Q: The target is Large ribosomal subunit protein eL22, and the binder is a nanobody; residues are numbered sequentially along each chain.
Target sequence: MAVKPVSTPKAAKRVFKIDCSLPLGDSIFDMDNFQQYIASRIKVNGKTANLGEDIVVEADGDFLNVTTTIAFSKRYLKYLTKKFLKKNNFRDYMRVSATGSYTYTIKYFDLEGGDEEFEGEEEEN
Starting binder sequence: EVQLVESGGGVVQPGGSLRLSCVASRITRRLKLVAWYRQTPGNQRDWLATIDIDEWTKYADSVKGRFTVSRDNAKNTVYLQMNSLRPEDTALYYCRDILRDYWGQGTLVTVSS

Here is the predicted structure of the unmutated complex.
């Protein structure tokens, strides 16, 4: 049972990025839907739709940027992104790979015909 | 070498219908994630619809309600049913295997009175 009625502690400002250039370039991915999903699903103080000024979710070209001034984990962003892919029936064809300290990239994979896992190098979270 | 082959294009009057087909030219490559696109001269390709092997589908707003993508897995074939055709639907239509980035040569659809 989580009880957090007081303000969330401040943390260093960070910008987490999700590179969506592949599926956006192929037009099978809707950045507006993705942005709305992530913004609506991030929990702050145990509540969704409670971002305030502490978390800003914005599209910047082919990237979705999540700017935070409170504690927020890169792994949590990966989890939400994977759930979006599942909701949109992309999970069998797309993976979320770490491609930088604060960056994920959405990549295709195909298990048939000589496919390899596209798990990228994971940075610490 | 795997290629995709589109067929079913032609000339049709406004309000008419056409059904396009997309097959792999080689015998064993299952079409998993396939999309349809169209292109007019001087413009980039526009995405129209996507279908996966389990028949999950997604459509561009410009064609929702008029176009239907479907598939026959026994024939390894994907279809685009186009209804209520308009002159602005005139274009070269392509199918694409998204995962392997294979394209067909395109099939021309002309909608004119």
């Amino acid at each position: 049972m989580a009880v957090k009625p007081v303000s969330t502690p401040k943390a260093a400002k960070r910008v987490f990025k999700i590179d969506c250039s592949l599926p956006l370039g192929d037009s099978i991915f809707d950045m507006d839907n993705f942005q709305q999903y992530i913004a609506s699903r991030i929990k702050v103080n145990g509540k969704t739709a409670n971002l305030g000024e502490d978390i800003v979710v914005e599209a910047d070209g082919d990237f979705l940027n999540v700017t935070t001034t409170i504690a927020f984990s890169k792994r949590y962003l990966k989890y939400l992104t994977k759930k979006f892919l599942k909701k949109n029936n992309f999970r069998d064809y797309m993976r979320v790979s770490a491609t930088g300290s604060y960056t994920y990239t959405i990549k295709y994979f195909d298990l048939e015909g000589g496919d390899e896992e596209f798990e990228g190098e994971e940075e610490e979270n | 070498e795997v290629q995709l082959v589109e067929s079913g294009g032609g000339v049709v009057q406004p309000g008419g219908s056409l059904r396009l087909s997309c097959v792999a030219s080689r015998i064993t490559r299952r079409l998993k994630l396939v999309a349809w696109y169209r292109q007019t001269p001087g413009n980039q390709r526009d995405w129209l619809a996507t279908i996966d092997i389990d028949e999950w589908t997604k459509y561009a707003d410009s064609v929702k309600g008029r176009f239907t993508v479907s598939r026959d897995n026994a024939k390894n074939t994907v279809y685009l049913q186009m209804n209520s055709l308009r002159p602005e639907d005139t274009a070269l239509y392509y199918c694409r295997d998204i995962l392997r980035d294979y394209w067909g040569q395109g099939t021309l659809v002309t909608v004119s009175s």
Structures and verdicts here are both computed, not measured: a design is called better or worse from scores given to its predicted interface. Take the starting nanobody as the baseline. What does Lys32→Asp in CDR1 do?

A: It is inferior by the score, so the starting design remains the baseline. The binder's Lys32 forms salt bridges with the target's Asp110 and Glu112. Asp32 reverses the charge, and the model finds no pose it can trust. The likely reason is that an acid here faces two target acids and would be repelled.

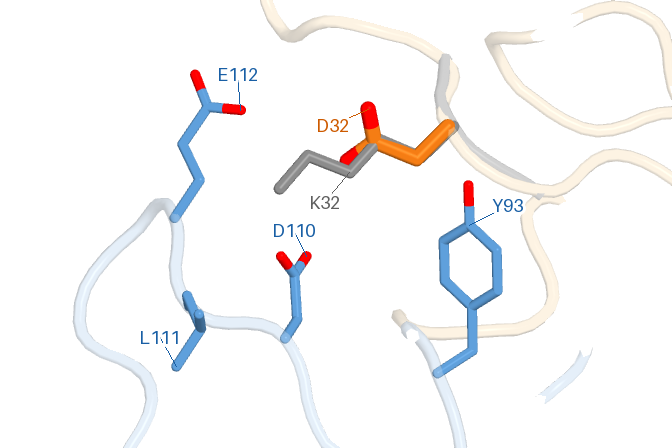
Lys32→Asp laid onto the earlier design's pose, near target residues Tyr93, Asp110, Leu111 and Glu112; the old side chain is gray, the new one orange and the target's residues blue. Only one of the repeated predictions is pictured each time, with dashes for its possible hydrogen bonds; the description keeps to bonds found in a majority of the models.

Q: Next comes a pair in CDR2: Thr50→Ala with Trp56→Glu. How does that variant fare?

A: A predicted loss, and the baseline stays put. In the baseline, the binder's Thr50 rests on the target's Ile28, while Trp56 lies against Asn89 and Phe90. Neither new side chain is placed with confidence. Losing the broad aromatic surface of Trp56 for a small charged group may well hurt, but the two replacements arrive together, so their shares can't be separated.

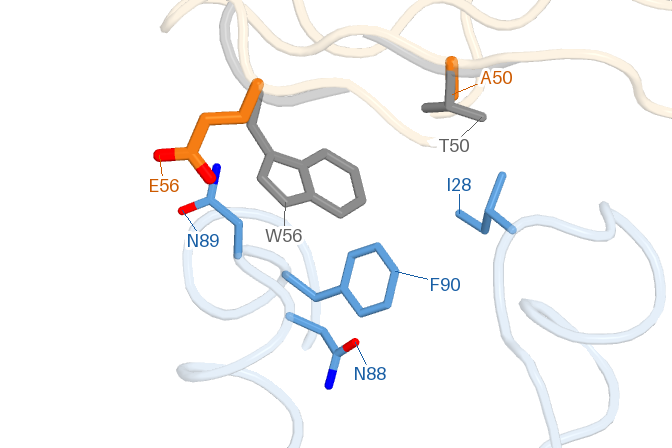
Thr50→Ala and Trp56→Glu laid onto the earlier design's pose, near target residues Ile28, Asn88, Asn89 and Phe90.

Q: And Ile98→Glu, a single replacement in CDR3?

A: Inferior again by the score, with nothing carried forward. The binder's Ile98 packs against the target's Ile28 and Tyr108, a largely nonpolar setting. Glu98 has no reliable modelled position. A charged side chain probably pays a price for being buried where a greasy one fitted.

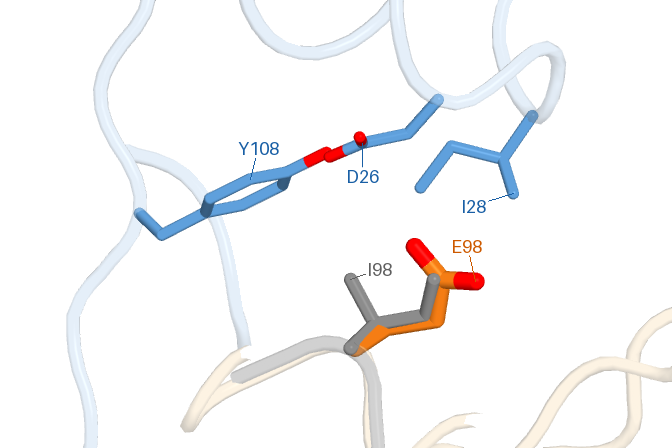
Ile98→Glu laid onto the earlier design's pose, near target residues Asp26, Ile28 and Tyr108.

Q: Still from the starting design, take Arg30→Lys in CDR1 together with Asp54→Tyr in CDR2. What changes?

A: This variant is superior by the score and becomes the new baseline. The binder's Asp54 sat close to the target's Asp92, two negative charges side by side. Tyr54 instead packs on Asn89 and Asp92 and hydrogen-bonds to Asp92, so relief from repulsion is a plausible source of the gain. Residue 30 makes only a glancing contact with Glu112 before and after, though the pairing leaves its contribution open. Elsewhere, the binder's Leu33 and Trp56 now reach Ile28 and Ile98 reaches Asp26, while Tyr37 loses its hydrogen bond to the Asp26 backbone and Trp56 leaves Asn89.

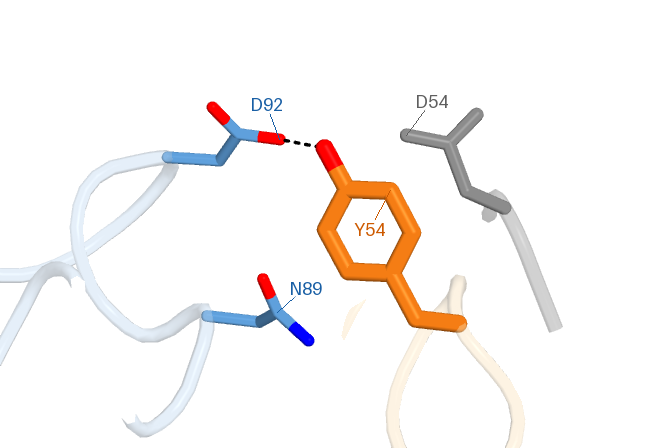
Asp54→Tyr, near target residues Asn89 and Asp92.

Q: With Lys30 and Tyr54 now in the baseline, what about Arg96→Lys in CDR3?

A: A large predicted gain, and since this is a lone replacement, the credit is its own. Lys96 takes over as the baseline residue. Both side chains form a salt bridge with the target's Asp26, so that contact alone does not explain the improvement. The binder also shifts in its modelled pose: Tyr37 regains its side-chain hydrogen bond to the Asp26 backbone and Trp56 returns to Asn89, while Leu33 leaves Ile28 and Tyr54 stops packing on Asn89 and Asp92. The resettled pose may matter more than the salt bridge itself.

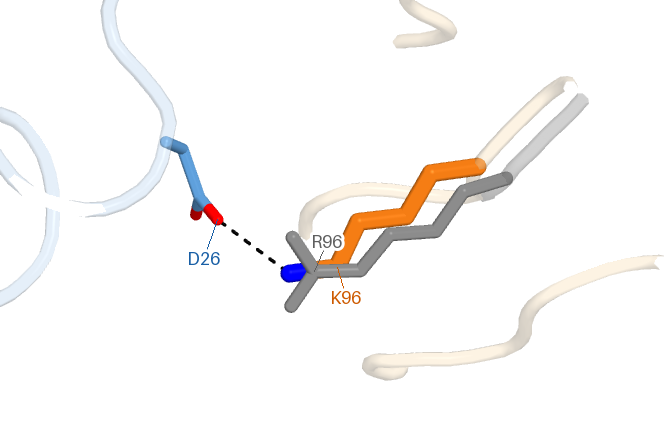
Arg96→Lys, near target residue Asp26.

Q: Now Arg29→Ala, back in CDR1?

A: Far inferior by the score; Arg29 is kept. That is a surprising size, because the binder's Arg29 only grazes the target's Glu112, and Ala29 has no lasting contact at all. Losing a positive charge near an acid could contribute, but the contacts are too thin to account for so large a drop.

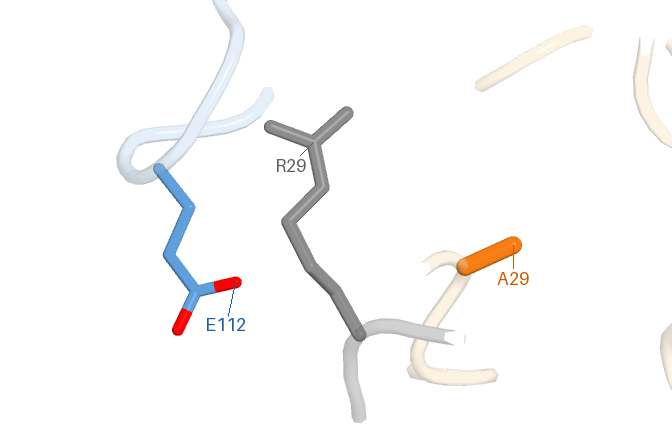
Arg29→Ala, near target residue Glu112.

Q: Try two loops at once: Thr50→Arg in CDR2 and Leu99→Asp in CDR3.

A: The predicted loss is large, and the baseline is unchanged. The binder's Leu99 packs on the target's Tyr93, Tyr108 and Asp110, whereas Thr50 now touches Ile28 only lightly. Neither replacement settles into a dependable pose. Asp99 would swap a nonpolar contact for a negative charge beside Asp110, a likely problem, though Arg50 may share the blame.

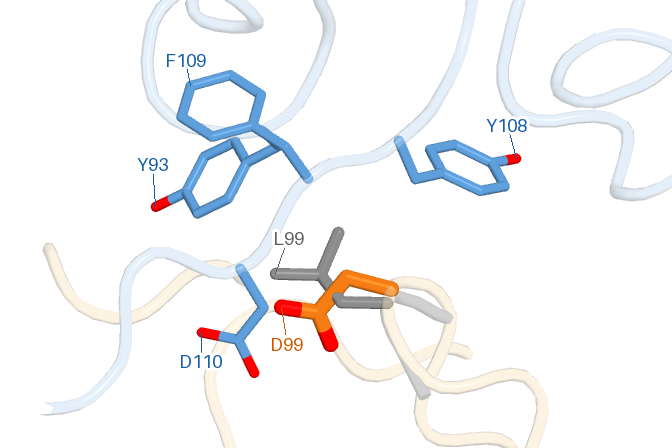
Leu99→Asp laid onto the earlier design's pose, near target residues Tyr93, Tyr108, Phe109 and Asp110.

Q: What of Asp52→Leu plus Trp56→Tyr, both in CDR2?

A: Much worse by the score, so neither is retained. In the current baseline, the binder's Asp52 hydrogen-bonds to the target's Tyr93 and packs on it, and Trp56 packs on Asn89. The model places neither new residue with confidence. Leu52 cannot make a side-chain hydrogen bond, which may be part of the trouble; what Tyr56 adds or costs is hidden by the pairing.

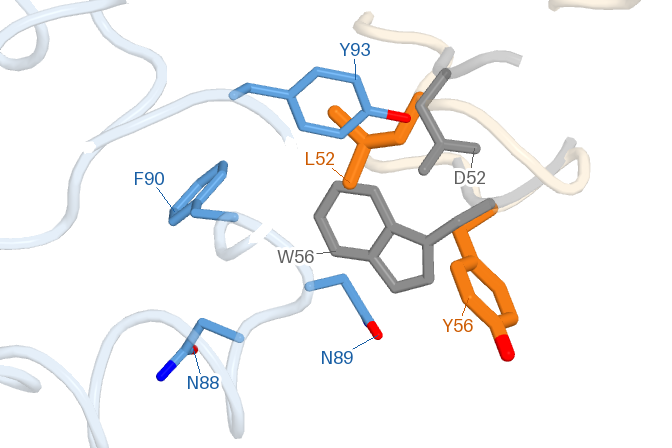
Asp52→Leu and Trp56→Tyr laid onto the earlier design's pose, near target residues Asn88, Asn89, Phe90 and Tyr93.

Q: Ile98→Val is a gentler move, trimming one carbon. Does it hold?

A: By the score it is far inferior, and Ile98 remains. Yet Val98 packs on the same two target residues, Asp26 and Tyr108, as Ile98 does in this baseline. The slightly smaller side chain might fill the space less well, but the listed contacts don't show why the predicted loss is so large.

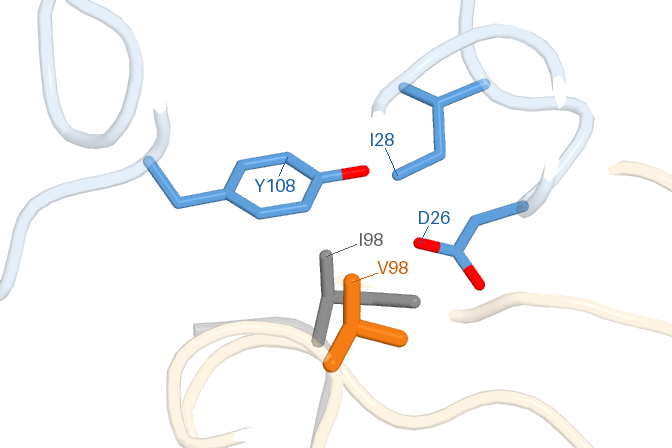
Ile98→Val, near target residues Asp26, Ile28 and Tyr108.

Q: Then Trp56→Thr, this time with no partner?

A: A large predicted loss, and here residue 56 alone is responsible. The binder's Trp56 packs on the target's Asn89; Thr56 merely brushes it, and the whole pose moves. A small side chain probably offers too little surface to hold this spot. Trp56 stays in the baseline.

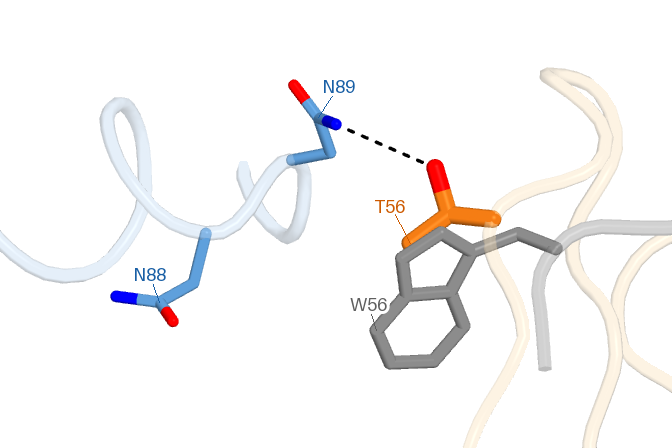
Trp56→Thr, near target residues Asn88 and Asn89.

Q: Consider Lys32→Arg in CDR1 with Asp52→Trp in CDR2.

A: This pair is far inferior by the score and is dropped. The binder's Lys32 holds salt bridges to the target's Asp110 and Glu112, and Asp52 hydrogen-bonds to Tyr93. Neither Arg32 nor Trp52 gets a believable placement. Arg32 keeps the positive charge, so the bulky, uncharged Trp52 looks the likelier culprit, but this variant cannot settle it.

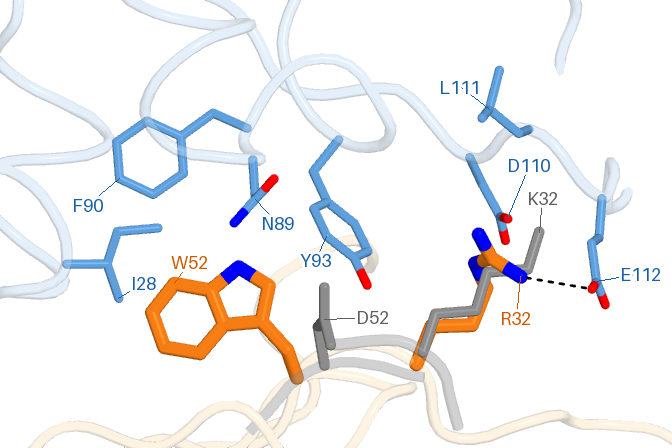
Lys32→Arg and Asp52→Trp, near target residues Ile28, Asn89, Phe90, Tyr93, Asp110, Leu111 and Glu112.

Q: Pair Lys32→Arg with Trp56→His instead. What happens?

A: The variant is superior by the score, and both replacements enter the baseline. Arg32 gives up the salt bridges to the target's Asp110 and Glu112 and packs on Tyr93 and Leu111. His56 still packs on Asn89, as Trp56 did, perhaps because it too is a flat aromatic ring. The binder's Leu99 loses its contact with Asp110. With salt bridges lost, the contacts do not make the gain obvious, and neither replacement can claim it alone.

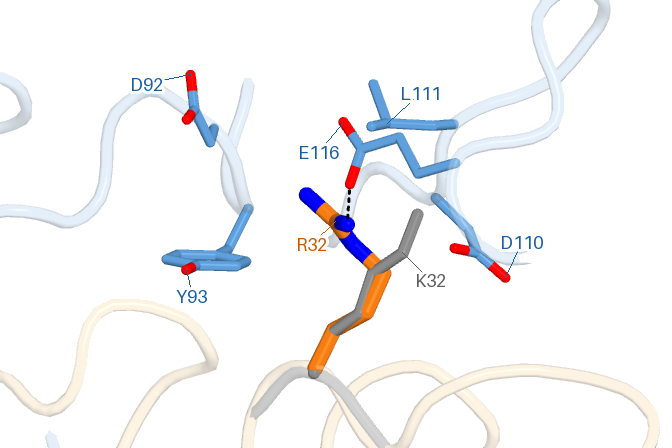
Lys32→Arg, with the old binder laid onto the new pose, near target residues Asp92, Tyr93, Asp110, Leu111 and Glu116.

Q: From that baseline, how do Arg29→Gly in CDR1 and Arg100→Lys in CDR3 do together?

A: The two designs are practically level, and the baseline is not replaced. Lys100 preserves the binder's salt bridge with the target's Asp110, as its matching charge would suggest. Gly29 touches Glu112 only in passing, where Arg29 had lightly touched Asp110. Two hydrogen bonds appear, from the Lys30 backbone to Glu112 and from the Arg32 side chain to the Asp92 backbone, without a predicted gain.

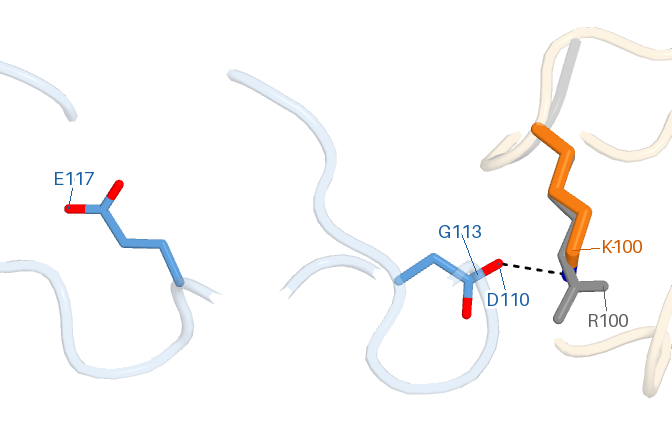
Arg100→Lys, near target residues Asp110, Gly113 and Glu117.

Q: Next, Lys30→Asn in CDR1 and Asp52→Phe in CDR2?

A: Far worse by the score, so both are left behind. Phe52 packs on the target's Phe90 and Tyr93, but the hydrogen bond that Asp52 made to Tyr93 is gone, as is the one from the binder's Tyr54 to Asp92. Asn30 just skims Glu112. New contacts from Arg32 and Ile53 do not rescue the variant. Added aromatic packing perhaps cannot repay the lost polar contacts, though the pair leaves some doubt.

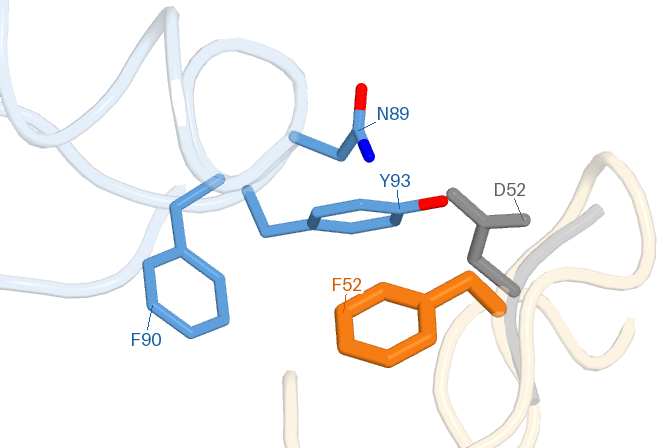
Asp52→Phe, near target residues Asn89, Phe90 and Tyr93.

Q: Ile98→Gln puts a polar but uncharged side chain in CDR3. Any better?

A: No: the predicted loss is large, and Ile98 stays. The binder's Ile98 packs on the target's Asp26 and Tyr108, while Gln98 has no trustworthy pose. Polarity, even without charge, seems poorly suited to this contact.

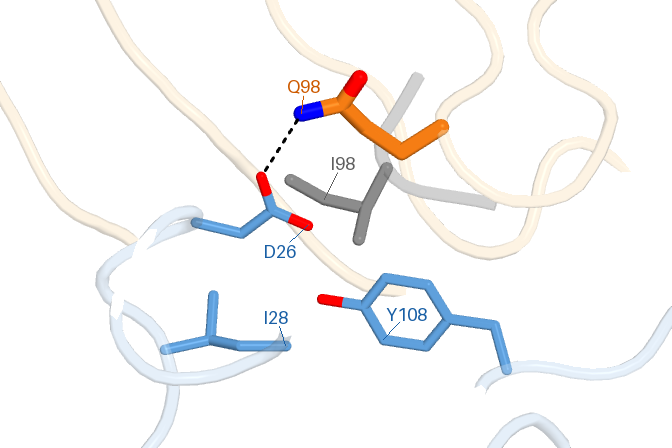
Ile98→Gln, near target residues Asp26, Ile28 and Tyr108.

Q: And Leu33→Glu in CDR1?

A: It is far inferior by the score, leaving the baseline as it was. The binder's Leu33 packs on the target's Tyr93; Glu33 is not modelled with confidence. Exchanging a nonpolar side chain for a charged one probably forfeits that packing.

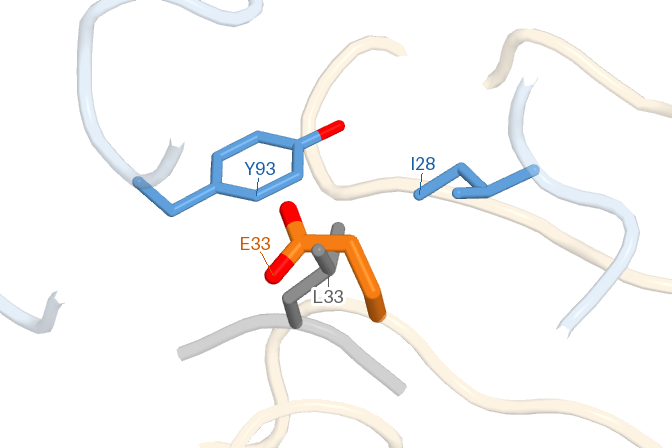
Leu33→Glu, near target residues Ile28 and Tyr93.

Q: Asp52→Tyr and Lys58→Arg, both in CDR2, come next.

A: Another large predicted loss, with neither kept. Tyr52 packs on the target's Phe90 and Tyr93 but lacks the hydrogen bond Asp52 made to Tyr93. Arg58 swaps Lys58's packing on Phe90 for a side-chain hydrogen bond to the Ile28 backbone, and the binder's Arg32 no longer packs on Tyr93. Those lost contacts may explain the drop, but not which replacement is to blame.

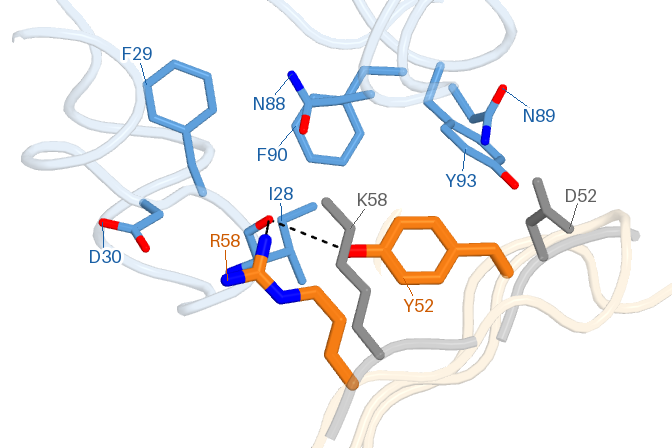
Asp52→Tyr and Lys58→Arg, near target residues Ile28, Phe29, Asp30, Asn88, Asn89, Phe90 and Tyr93.

Q: Finally, Arg29→Ser with Lys30→Ile, neighbours in CDR1?

A: No real difference by the score, so the baseline stands. Ser29 only grazes the target's Glu112, and residue 30 has no steady contact either way. Arg32 gains a side-chain hydrogen bond to the Asp92 backbone, again without a predicted benefit. Side chains this loosely engaged may simply have little to lose.

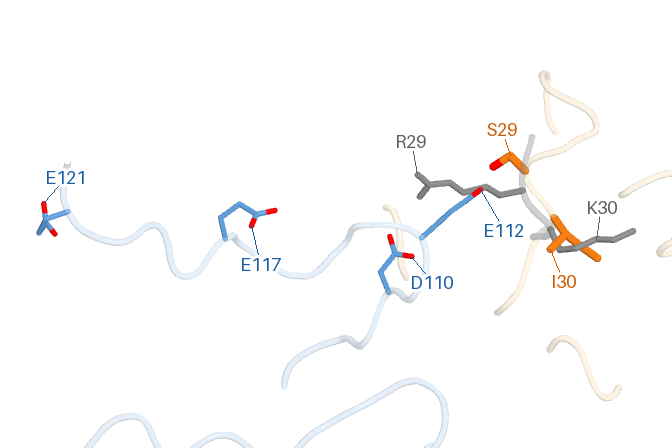
Arg29→Ser and Lys30→Ile, near target residues Asp110, Glu112, Glu117 and Glu121.

Q: Which design ends up best overall?

A: The one that pairs Arg32 with His56, which also carries Lys30, Tyr54 and Lys96. It is far superior to the starting design by the score, and its interface is predicted with confidence.
Final binder sequence: EVQLVESGGGVVQPGGSLRLSCVASRITRKLRLVAWYRQTPGNQRDWLATIDIYEHTKYADSVKGRFTVSRDNAKNTVYLQMNSLRPEDTALYYCKDILRDYWGQGTLVTVSS

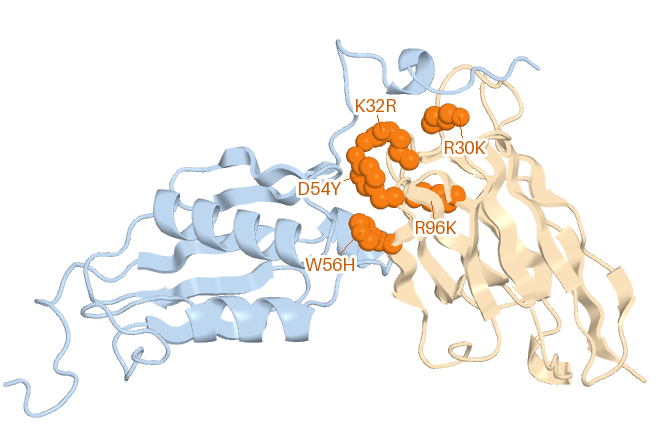
The whole final complex, with the target pale blue, the binder pale orange and the side chains that differ from the start shown as orange spheres.

Q: What, then, does this target want from a binder?

A: The predictions favor basic side chains facing the target's acids. In the binder, Lys96 pairs with Asp26 and outscores Arg96, while position 100 seems to accept Arg or Lys opposite Asp110. At position 32, Asp loses; Arg succeeds beside His56 but not beside Trp52, so its value depends on company or remains unproven.

Nonpolar side chains suit the middle of the site. Ile98 is the most demanding: Glu, Gln and even Val all lose. Leu33 should stay nonpolar against Tyr93, and Leu99 probably should too, though its only test came with a second replacement.

In CDR2, keep Asp52 for its hydrogen bond to Tyr93: Leu, Trp, Phe and Tyr all fail there, albeit always in pairs. Position 56 favors a ring against Asn89, with His in the best design and Thr clearly poor. Tyr54 appears to suit Asp92 better than Asp does. Thr50 and Lys58 are best left alone, since their replacements were tested only in losing pairs.

Position 29 is unsettled: Ala alone loses heavily in an earlier baseline, yet Gly and Ser are tolerated within later pairs. Above all, avoid adding acids to this surface; every variant that does so is predicted to lose.